# Side-chain replacements in a minibinder against ribosomal protein bL12

The target was the bacterial large ribosomal subunit protein bL12.

Target sequence: MTTESLETLVEKLSNLTVLELSQLKKLLEEKWDVTASAPVVAVAAGGGGEAPVAAEPTEFAVTLEDVPADKKIGVLKVVREVTGLALKEAKEMTEGLPKTVKEKTSKSDAEDTVKKLQDAGAKASFKGL

Starting binder sequence: SPLLARLLRELQEIMADPGRSRAEKLDALVEYEQLFIAERERIGVLSPEDQAIVREANRVILESLDRLYRRDEEEGRARRHHHHQ

This is the structural model for those sequences.
């Protein structure tokens, strides 16, 4: 019943998170004293089959970098729209650049927010926390 | 709330006034929104009538800001266009 044993193992492995699979791989390599090929590891220093391990943030910050003088009202409108702040606070953000517009948000929201700010004529970026 | 209703009327009159500059209208939007926030906090639980006024005030603020944004963008393009010519 080798086929059933393999299917059961595949199902168990499919239920593990990416982090758990990475840990499992590491433990197996240590236990068996197998090299994953030192040359492959050296090449994999720039890439590999492993997921981004240390740099997959779940929260993002959006920073407003620069606002051209002739785009100030349009950017203010976007800042208020995306932050929900009162106009006073939103206006202060556009005047004291660079400023963090959102401190903890999703990647998709950060991307959308940066796009909206850029479409309004601002310079904006996001980064993982 | 008579104050909420007055604030809305005054803001609408300011935004409709062709004699006020975009900077003056933006300053008014900022100041009146602060006054709406303060009065909402003073009242606490809004009546249905006051809720309707607040919704209309928010709508007016957003529409007015959008109109000022479109005019600002048009003037910015015109200045750059003339500068290139």
């Amino acid at each position: 019943m080798t086929t059933e044993s393999l299917e059961t193992l595949v199902e168990k492995l499919s239920n593990l998170t990416v982090l758990e699979l990475s840990q499992l791989k590491k433990l197996l390599e240590e236990k068996w004293d197998v090299t994953a090929s030192a040359p492959v590891v050296a090449v994999a220093a720039g890439g590999g089959g492993e997921a981004p391990v240390a740099a997959e943030p779940t929260e993002f910050a959006v920073t407003l970098e620069d606002v051209p003088a002739d785009k100030k009202i349009g950017v203010l409108k976007v800042v208020r729209e995306v932050t929900g702040l009162a106009l006073k606070e939103a206006k202060e953000m556009t005047e004291g650049l660079p400023k963090t517009v959102k401190e903890k948000t999703s990647k998709s929201d950060a991307e959308d927010t940066v796009k909206k700010l850029q479409d309004a004529g601002a310079k904006a970026s996001f980064k993982g926390l | 709330s008579p104050l909420l209703a007055r604030l809305l009327r005054e803001l609408q009159e300011i935004m409709a006034d062709p004699g006020r500059s975009r900077a003056e209208k933006l300053d008014a939007l900022v100041e009146y929104e602060q006054l709406f926030i303060a009065e909402r906090e003073r009242i606490g639980v809004l009546s249905p009538e006051d809720q309707a006024i607040v919704r209309e005030a928010n709508r007016v603020i957003l529409e007015s800001l959008d109109r000022l944004y479109r005019r600002d963008e048009e003037e910015g393009r015109a200045r750059r266009h003339h500068h290139h010519q």

All structures and effects on binding described here were predicted by computation, and none was measured.

## 1. L65Y

The L65Y candidate came out far behind the starting design in the prediction. Binder L65, on helix 3, had rested against target K77. With tyrosine there, the binder could not be placed reliably, perhaps because the ring was too bulky for the site.

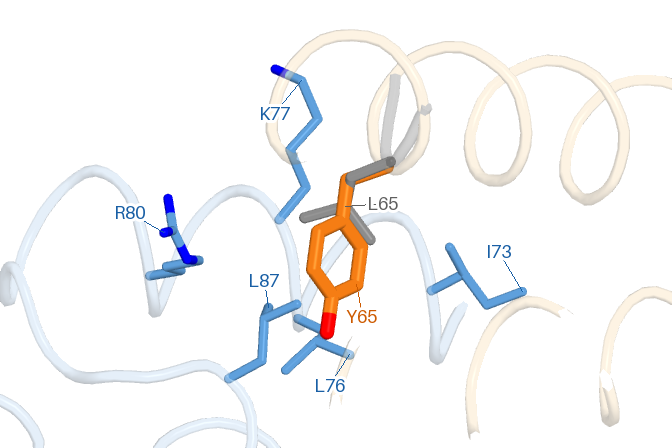
L65Y laid onto the earlier pose, with the old side chain gray, the new one orange, and target I73, L76, K77, R80 and L87 blue. Here and below, any dashes link polar atoms that lie close in one sampled model; the text goes by what most predictions agree on, which may be fewer bonds.

## 2. D72Q

D72Q was predicted to bind better than the start and became the best design so far. The aspartate on helix 3 had only grazed target residues D70 through I73. Glutamine settled against target D70 and I73, although binder Y69 lost its own contact with I73. The longer, neutral side chain probably reached the surface more easily while removing a negative charge near D70.

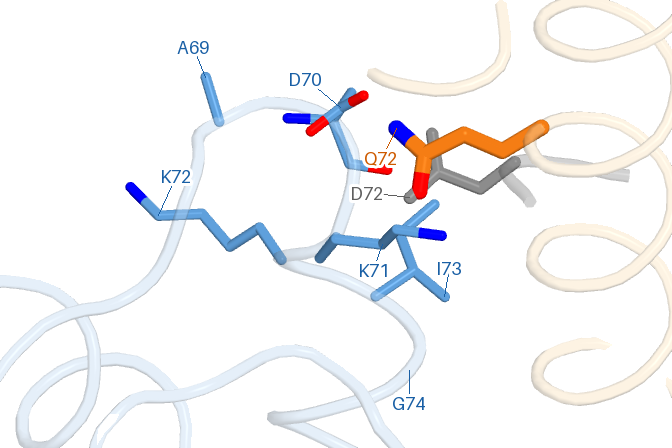
D72Q beside target residues A69 through G74.

## 3. Q72T

The calculation disfavored Q72T relative to the D72Q design. Threonine gave up the contact with target I73 and only brushed D70, suggesting that a short, branched side chain could not span the gap. Glutamine stayed.

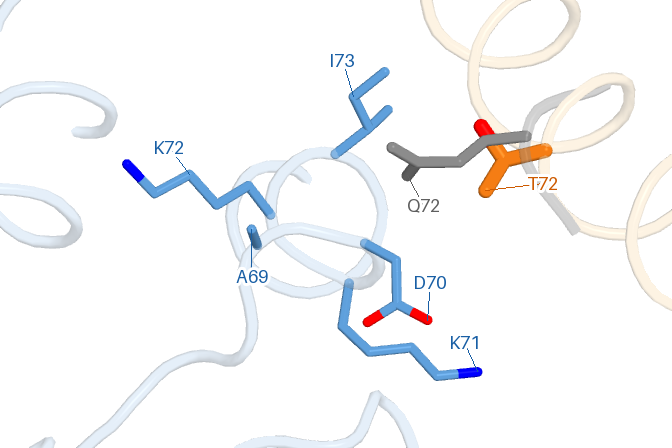
Q72T beside target residues A69 through I73.

## 4. E33Y

With E33Y, predicted binding was much weaker than for the best design so far. Binder E33, on helix 2, had formed a salt bridge with target R80, lain against A86 and L87, and hydrogen-bonded to the L87 backbone. The tyrosine candidate yielded no dependable complex, plausibly because a neutral ring could not reproduce the carboxylate's two polar interactions.

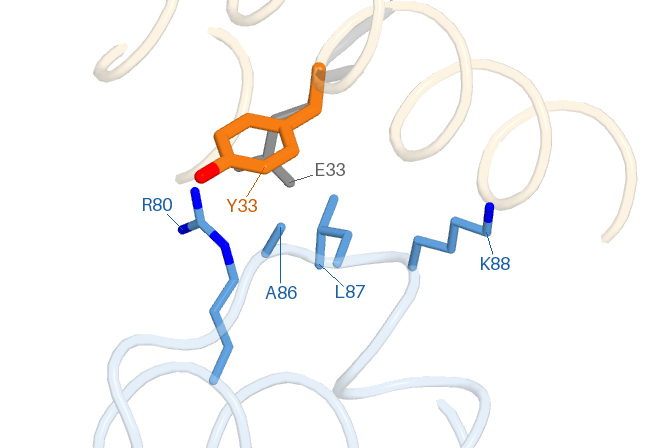
E33Y laid onto the earlier pose, with target R80, A86, L87 and K88.

## 5. L29Y/I37T/L65D

The combination L29Y/I37T/L65D fell far behind in the prediction. On helix 2, binder L29 and I37 had made only glancing contact with target L87 and A86, respectively, whereas L65 had leaned on target K77. No reliable binding arrangement emerged, and this candidate alone could not show which replacement was responsible.

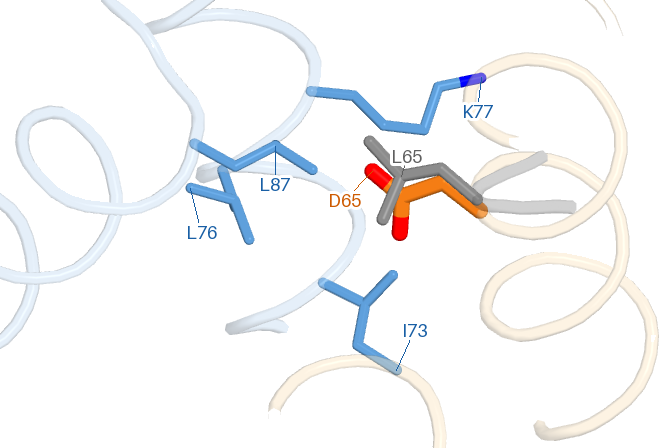
L65D laid onto the earlier pose, with target I73, L76, K77 and L87.

## 6. E73H

E73H was predicted to bind worse than the best design so far. Binder E73, on helix 3, had made a salt bridge with target K71, while histidine found no lasting partner. Losing that charge pair was the likely cost.

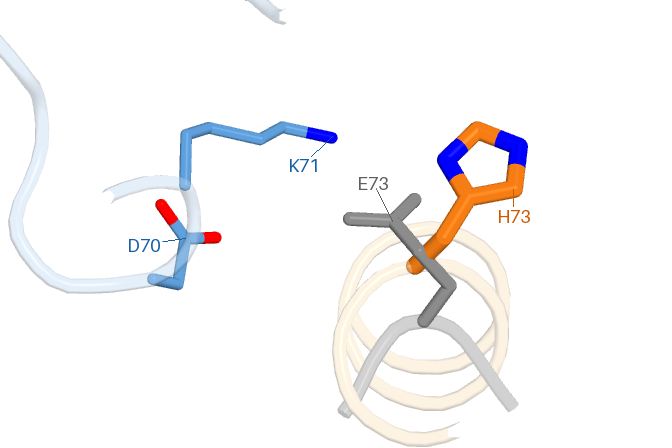
E73H with target D70 and K71.

## 7. L68Q

The L68Q candidate came out behind in the prediction. Binder L68, on helix 3, had sat against target I73, which glutamine scarcely reached. Neighboring binder Y69 gained contact with I73 but lost it with target K77. A polar amide was presumably a poorer partner than leucine for the target's isoleucine.

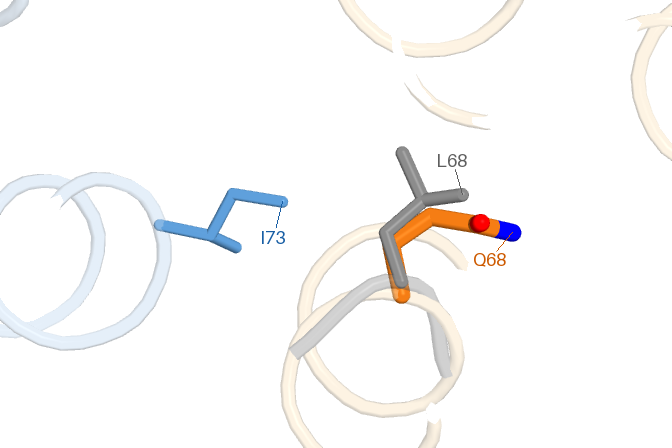
L68Q with target I73.

## 8. L65D

On its own, L65D was strongly disfavored by the calculation. Leucine had lain along target K77, and with aspartate the binder had no well-defined position. Although an acid might seem a natural partner for lysine, this site appeared to need nonpolar contact, perhaps with the lysine's hydrocarbon stem. This replacement could have sufficed to explain candidate 5.

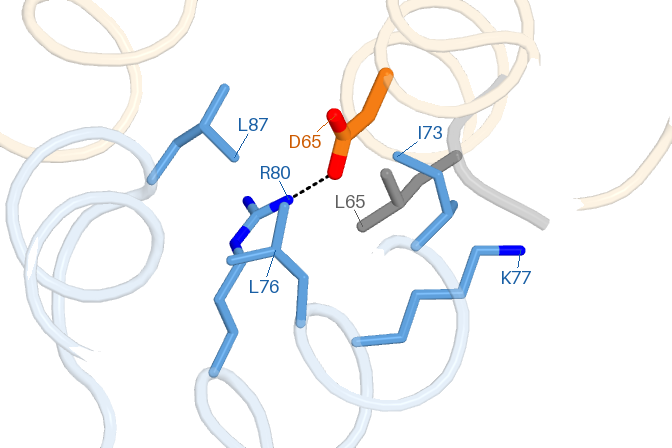
L65D with target I73, L76, K77, R80 and L87.

## 9. L68Y

L68Y was predicted to bind much more weakly. The leucine had contacted target I73, but the tyrosine complex was too uncertain to interpret. Taken with L68Q, this suggested a preference for a moderately sized aliphatic side chain.

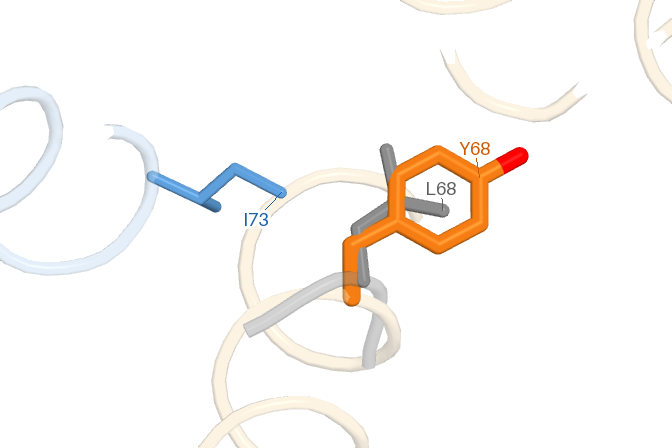
L68Y with target I73.

## 10. E33Q/L68E/Q72M

The prediction put E33Q/L68E/Q72M far behind the best design so far. It neutralized the partner of target R80, put a charge where leucine had met target I73, and removed the amide beside target D70 and I73. No trustworthy pose remained, and the three effects could not be separated.

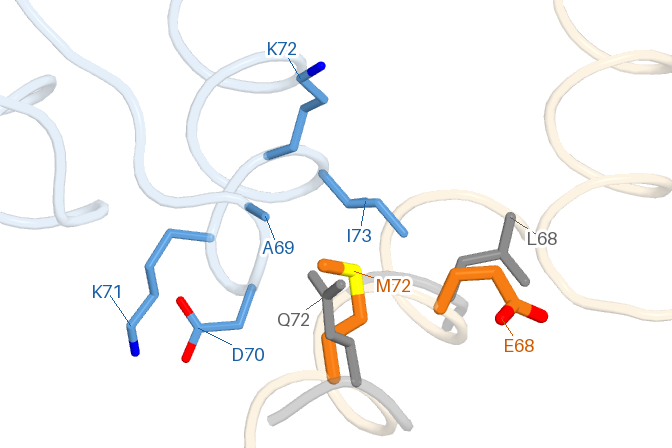
Q72M and L68E laid onto the earlier pose, with target residues A69 through I73.

## 11. E33V

The calculation heavily disfavored E33V. Valine has neither the charge to pair with target R80 nor a side-chain acceptor for the backbone of target L87. That probably explained why the binder could no longer be positioned with confidence.

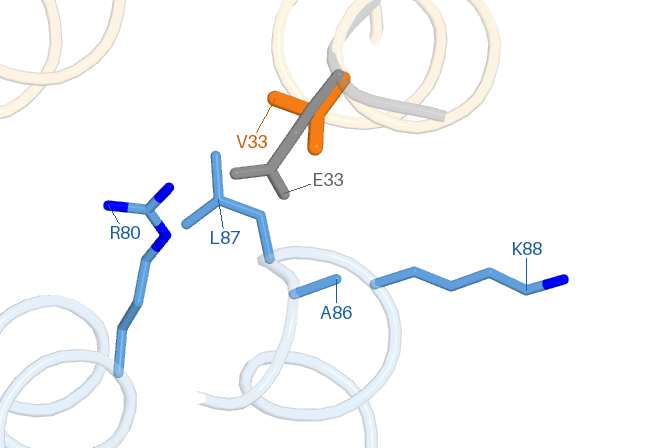
E33V laid onto the earlier pose, with target R80, A86, L87 and K88.

## 12. D27F/E33I/E73Y

D27F/E33I/E73Y was predicted to bind far worse. Binder D27, on helix 2, had only skimmed target K91, but E33 and E73 had formed salt bridges with target R80 and K71. Removing both bridging acids was a plausible cause, though the candidate gave no reliable complex and no single replacement could be blamed.

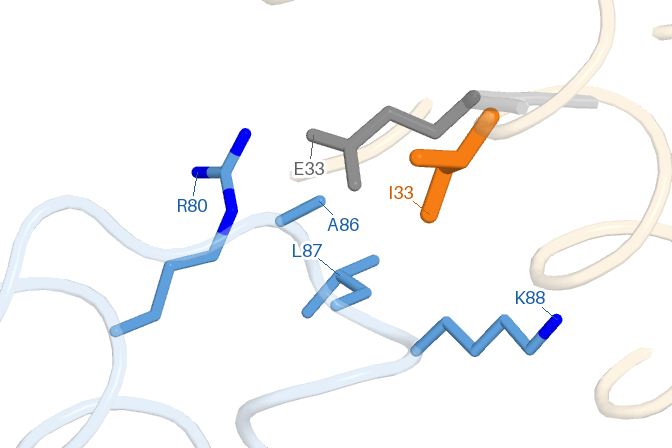
E33I laid onto the earlier pose, with target R80, A86, L87 and K88.

## 13. Y69A

Y69A came out far ahead in the prediction, making Y69A/D72Q the best design so far. The tyrosine on helix 3 had lain over target G74 and K77, whereas alanine contacted target I73.

Elsewhere, binder L26 gained contacts with target I73 and K91, and binder Q72 gained a hydrogen bond to the backbone of the target's own A69. Binder E33 lost its contact with target A86. Removing the large ring may have let the helices seat more snugly around I73.

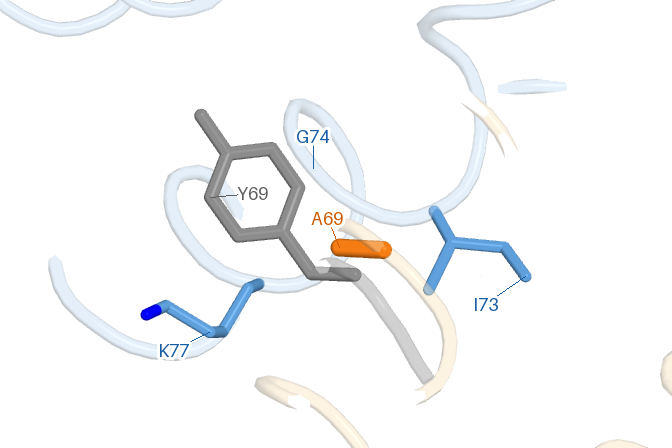
Y69A with target I73, G74 and K77.

## 14. Q72V

Q72V was predicted to bind much more weakly than Y69A/D72Q. In that design, binder Q72 had hydrogen-bonded to the backbone of target A69, K72 and I73 while resting against D70 and I73. Valine kept only the D70 contact, and binder L26 also lost touch with target I73. As with threonine, the short branched side chain seemed to lack reach, and valine had no polar group to offer.

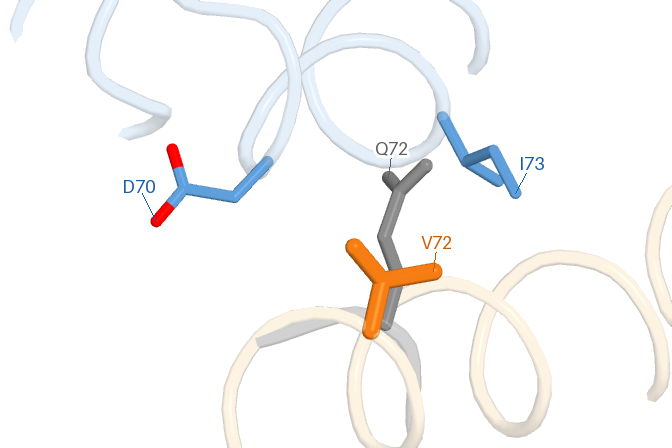
Q72V with target D70 and I73, the old binder laid onto the new pose.

## 15. L65F

The L65F candidate was disfavored by a wide margin in the calculation. Leucine had touched target K77 and L87, and phenylalanine kept both while adding I73 and L76. However, binder L26 lost its packing against target K91, as did binder D66 against K77. The ring may have gained local contacts by disturbing the fit around it.

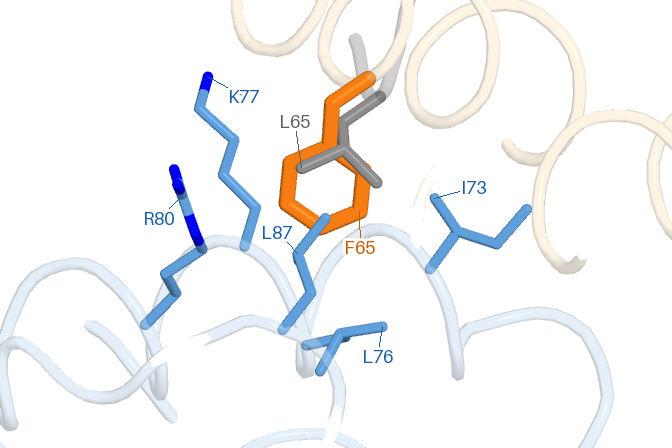
L65F with target I73, L76, K77, R80 and L87.

## 16. L65W

For L65W, predicted binding was far worse than for the best design so far. Where leucine had fitted against target K77 and L87, tryptophan gave no credible arrangement. Tyrosine, phenylalanine and tryptophan together pointed to a space poorly shaped for aromatic rings.

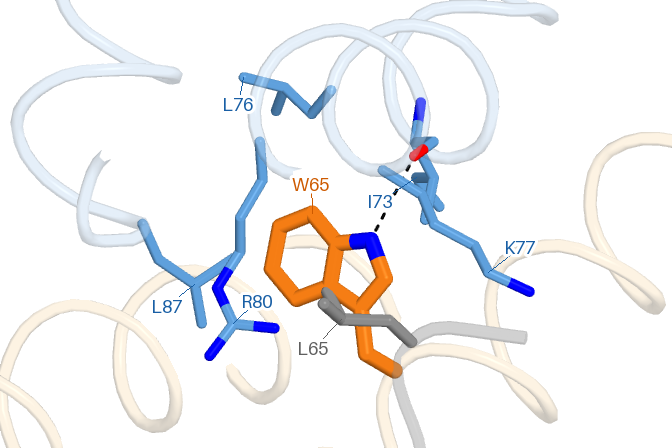
L65W with target I73, L76, K77, R80 and L87.

## 17. E33L

E33L landed far behind in the prediction. Leucine is close to glutamate in size but could supply neither the salt bridge to target R80 nor the hydrogen bond to target L87, and the binder's placement became uncertain. Nonpolar bulk appeared to be no substitute for the carboxylate.

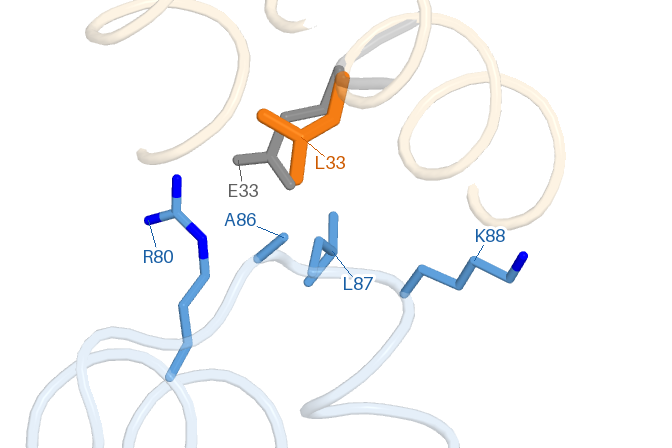
E33L laid onto the earlier pose, with target R80, A86, L87 and K88.

## 18. R22V/R40I/L62Q

R22V/R40I/L62Q was predicted to bind more tightly than Y69A/D72Q, and all three replacements were kept. On helix 2, binder R22 had leaned on target I73, which valine only grazed. Binder R40 had lacked a steady partner, whereas isoleucine lay against target L19 and Q23. On helix 3, position 62 traded a faint contact with target K77 for one with target R80.

Binder I37 also gained contact with target L19, binder N58 hydrogen-bonded to target T17, and binder E33 regained target A86. Binder D66 lost its packing against target K77 but kept the salt bridge. A nonpolar patch around L19 could explain the gain, although none of the three replacements was tested alone.

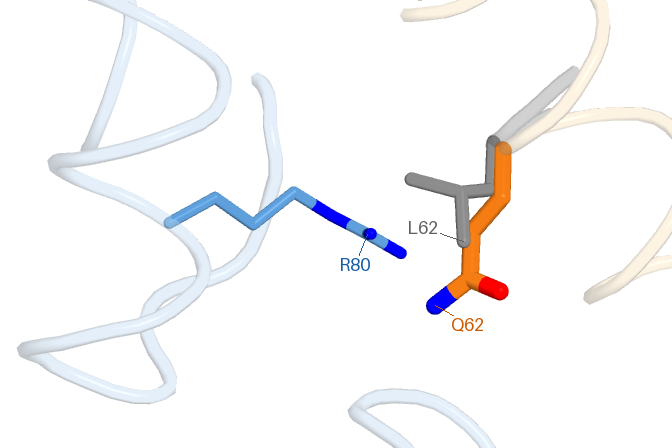
L62Q with target R80, the old binder laid onto the new pose.

## The best design and what the predictions favor

The best design overall carried R22V/R40I/L62Q/Y69A/D72Q. It was predicted to bind far better than the start, with a confidently modelled interface.

Final binder sequence: SPLLARLLRELQEIMADPGRSVAEKLDALVEYEQLFIAEIERIGVLSPEDQAIVREANRVIQESLDRLARRQEEEGRARRHHHHQ

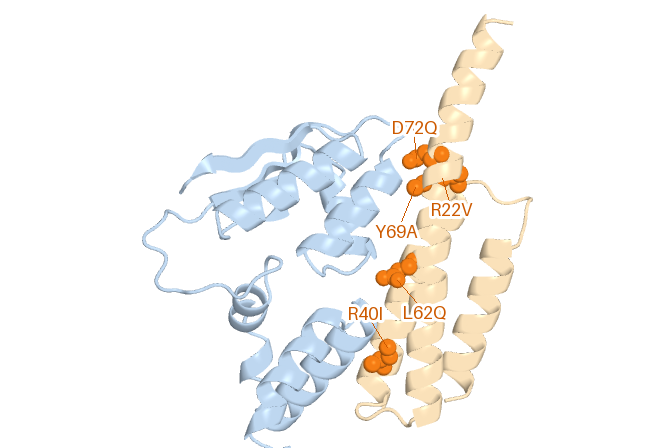
The whole final complex, with the target pale blue, the binder pale orange, and side chains that differ from the start as orange spheres.

On binder helix 2, the predictions favored glutamate at 33, engaging both target R80 and the L87 backbone. Nearby, binder L26 and V30 supplied nonpolar contacts with target I73, L76 and L87. In the final model, binder F36, I37 and I40, with V54 from helix 3, gathered around target L19, though their individual contributions were not isolated.

On helix 3, the calculation preferred leucine at 65 against target K77 and L87, and leucine at 68 and a small alanine at 69 against target I73. It favored glutamine at 72, long enough to hydrogen-bond to the target backbone, and glutamate at 73 opposite target K71. Binder D66 and R80 added salt bridges to target K77 and D70, respectively, but were never varied.

The predictions argued against removing the acids at binder positions 33 and 73, placing aromatic rings at 65, 68 or 69, putting aspartate at 65 or glutamine at 68, and shortening the side chain at 72.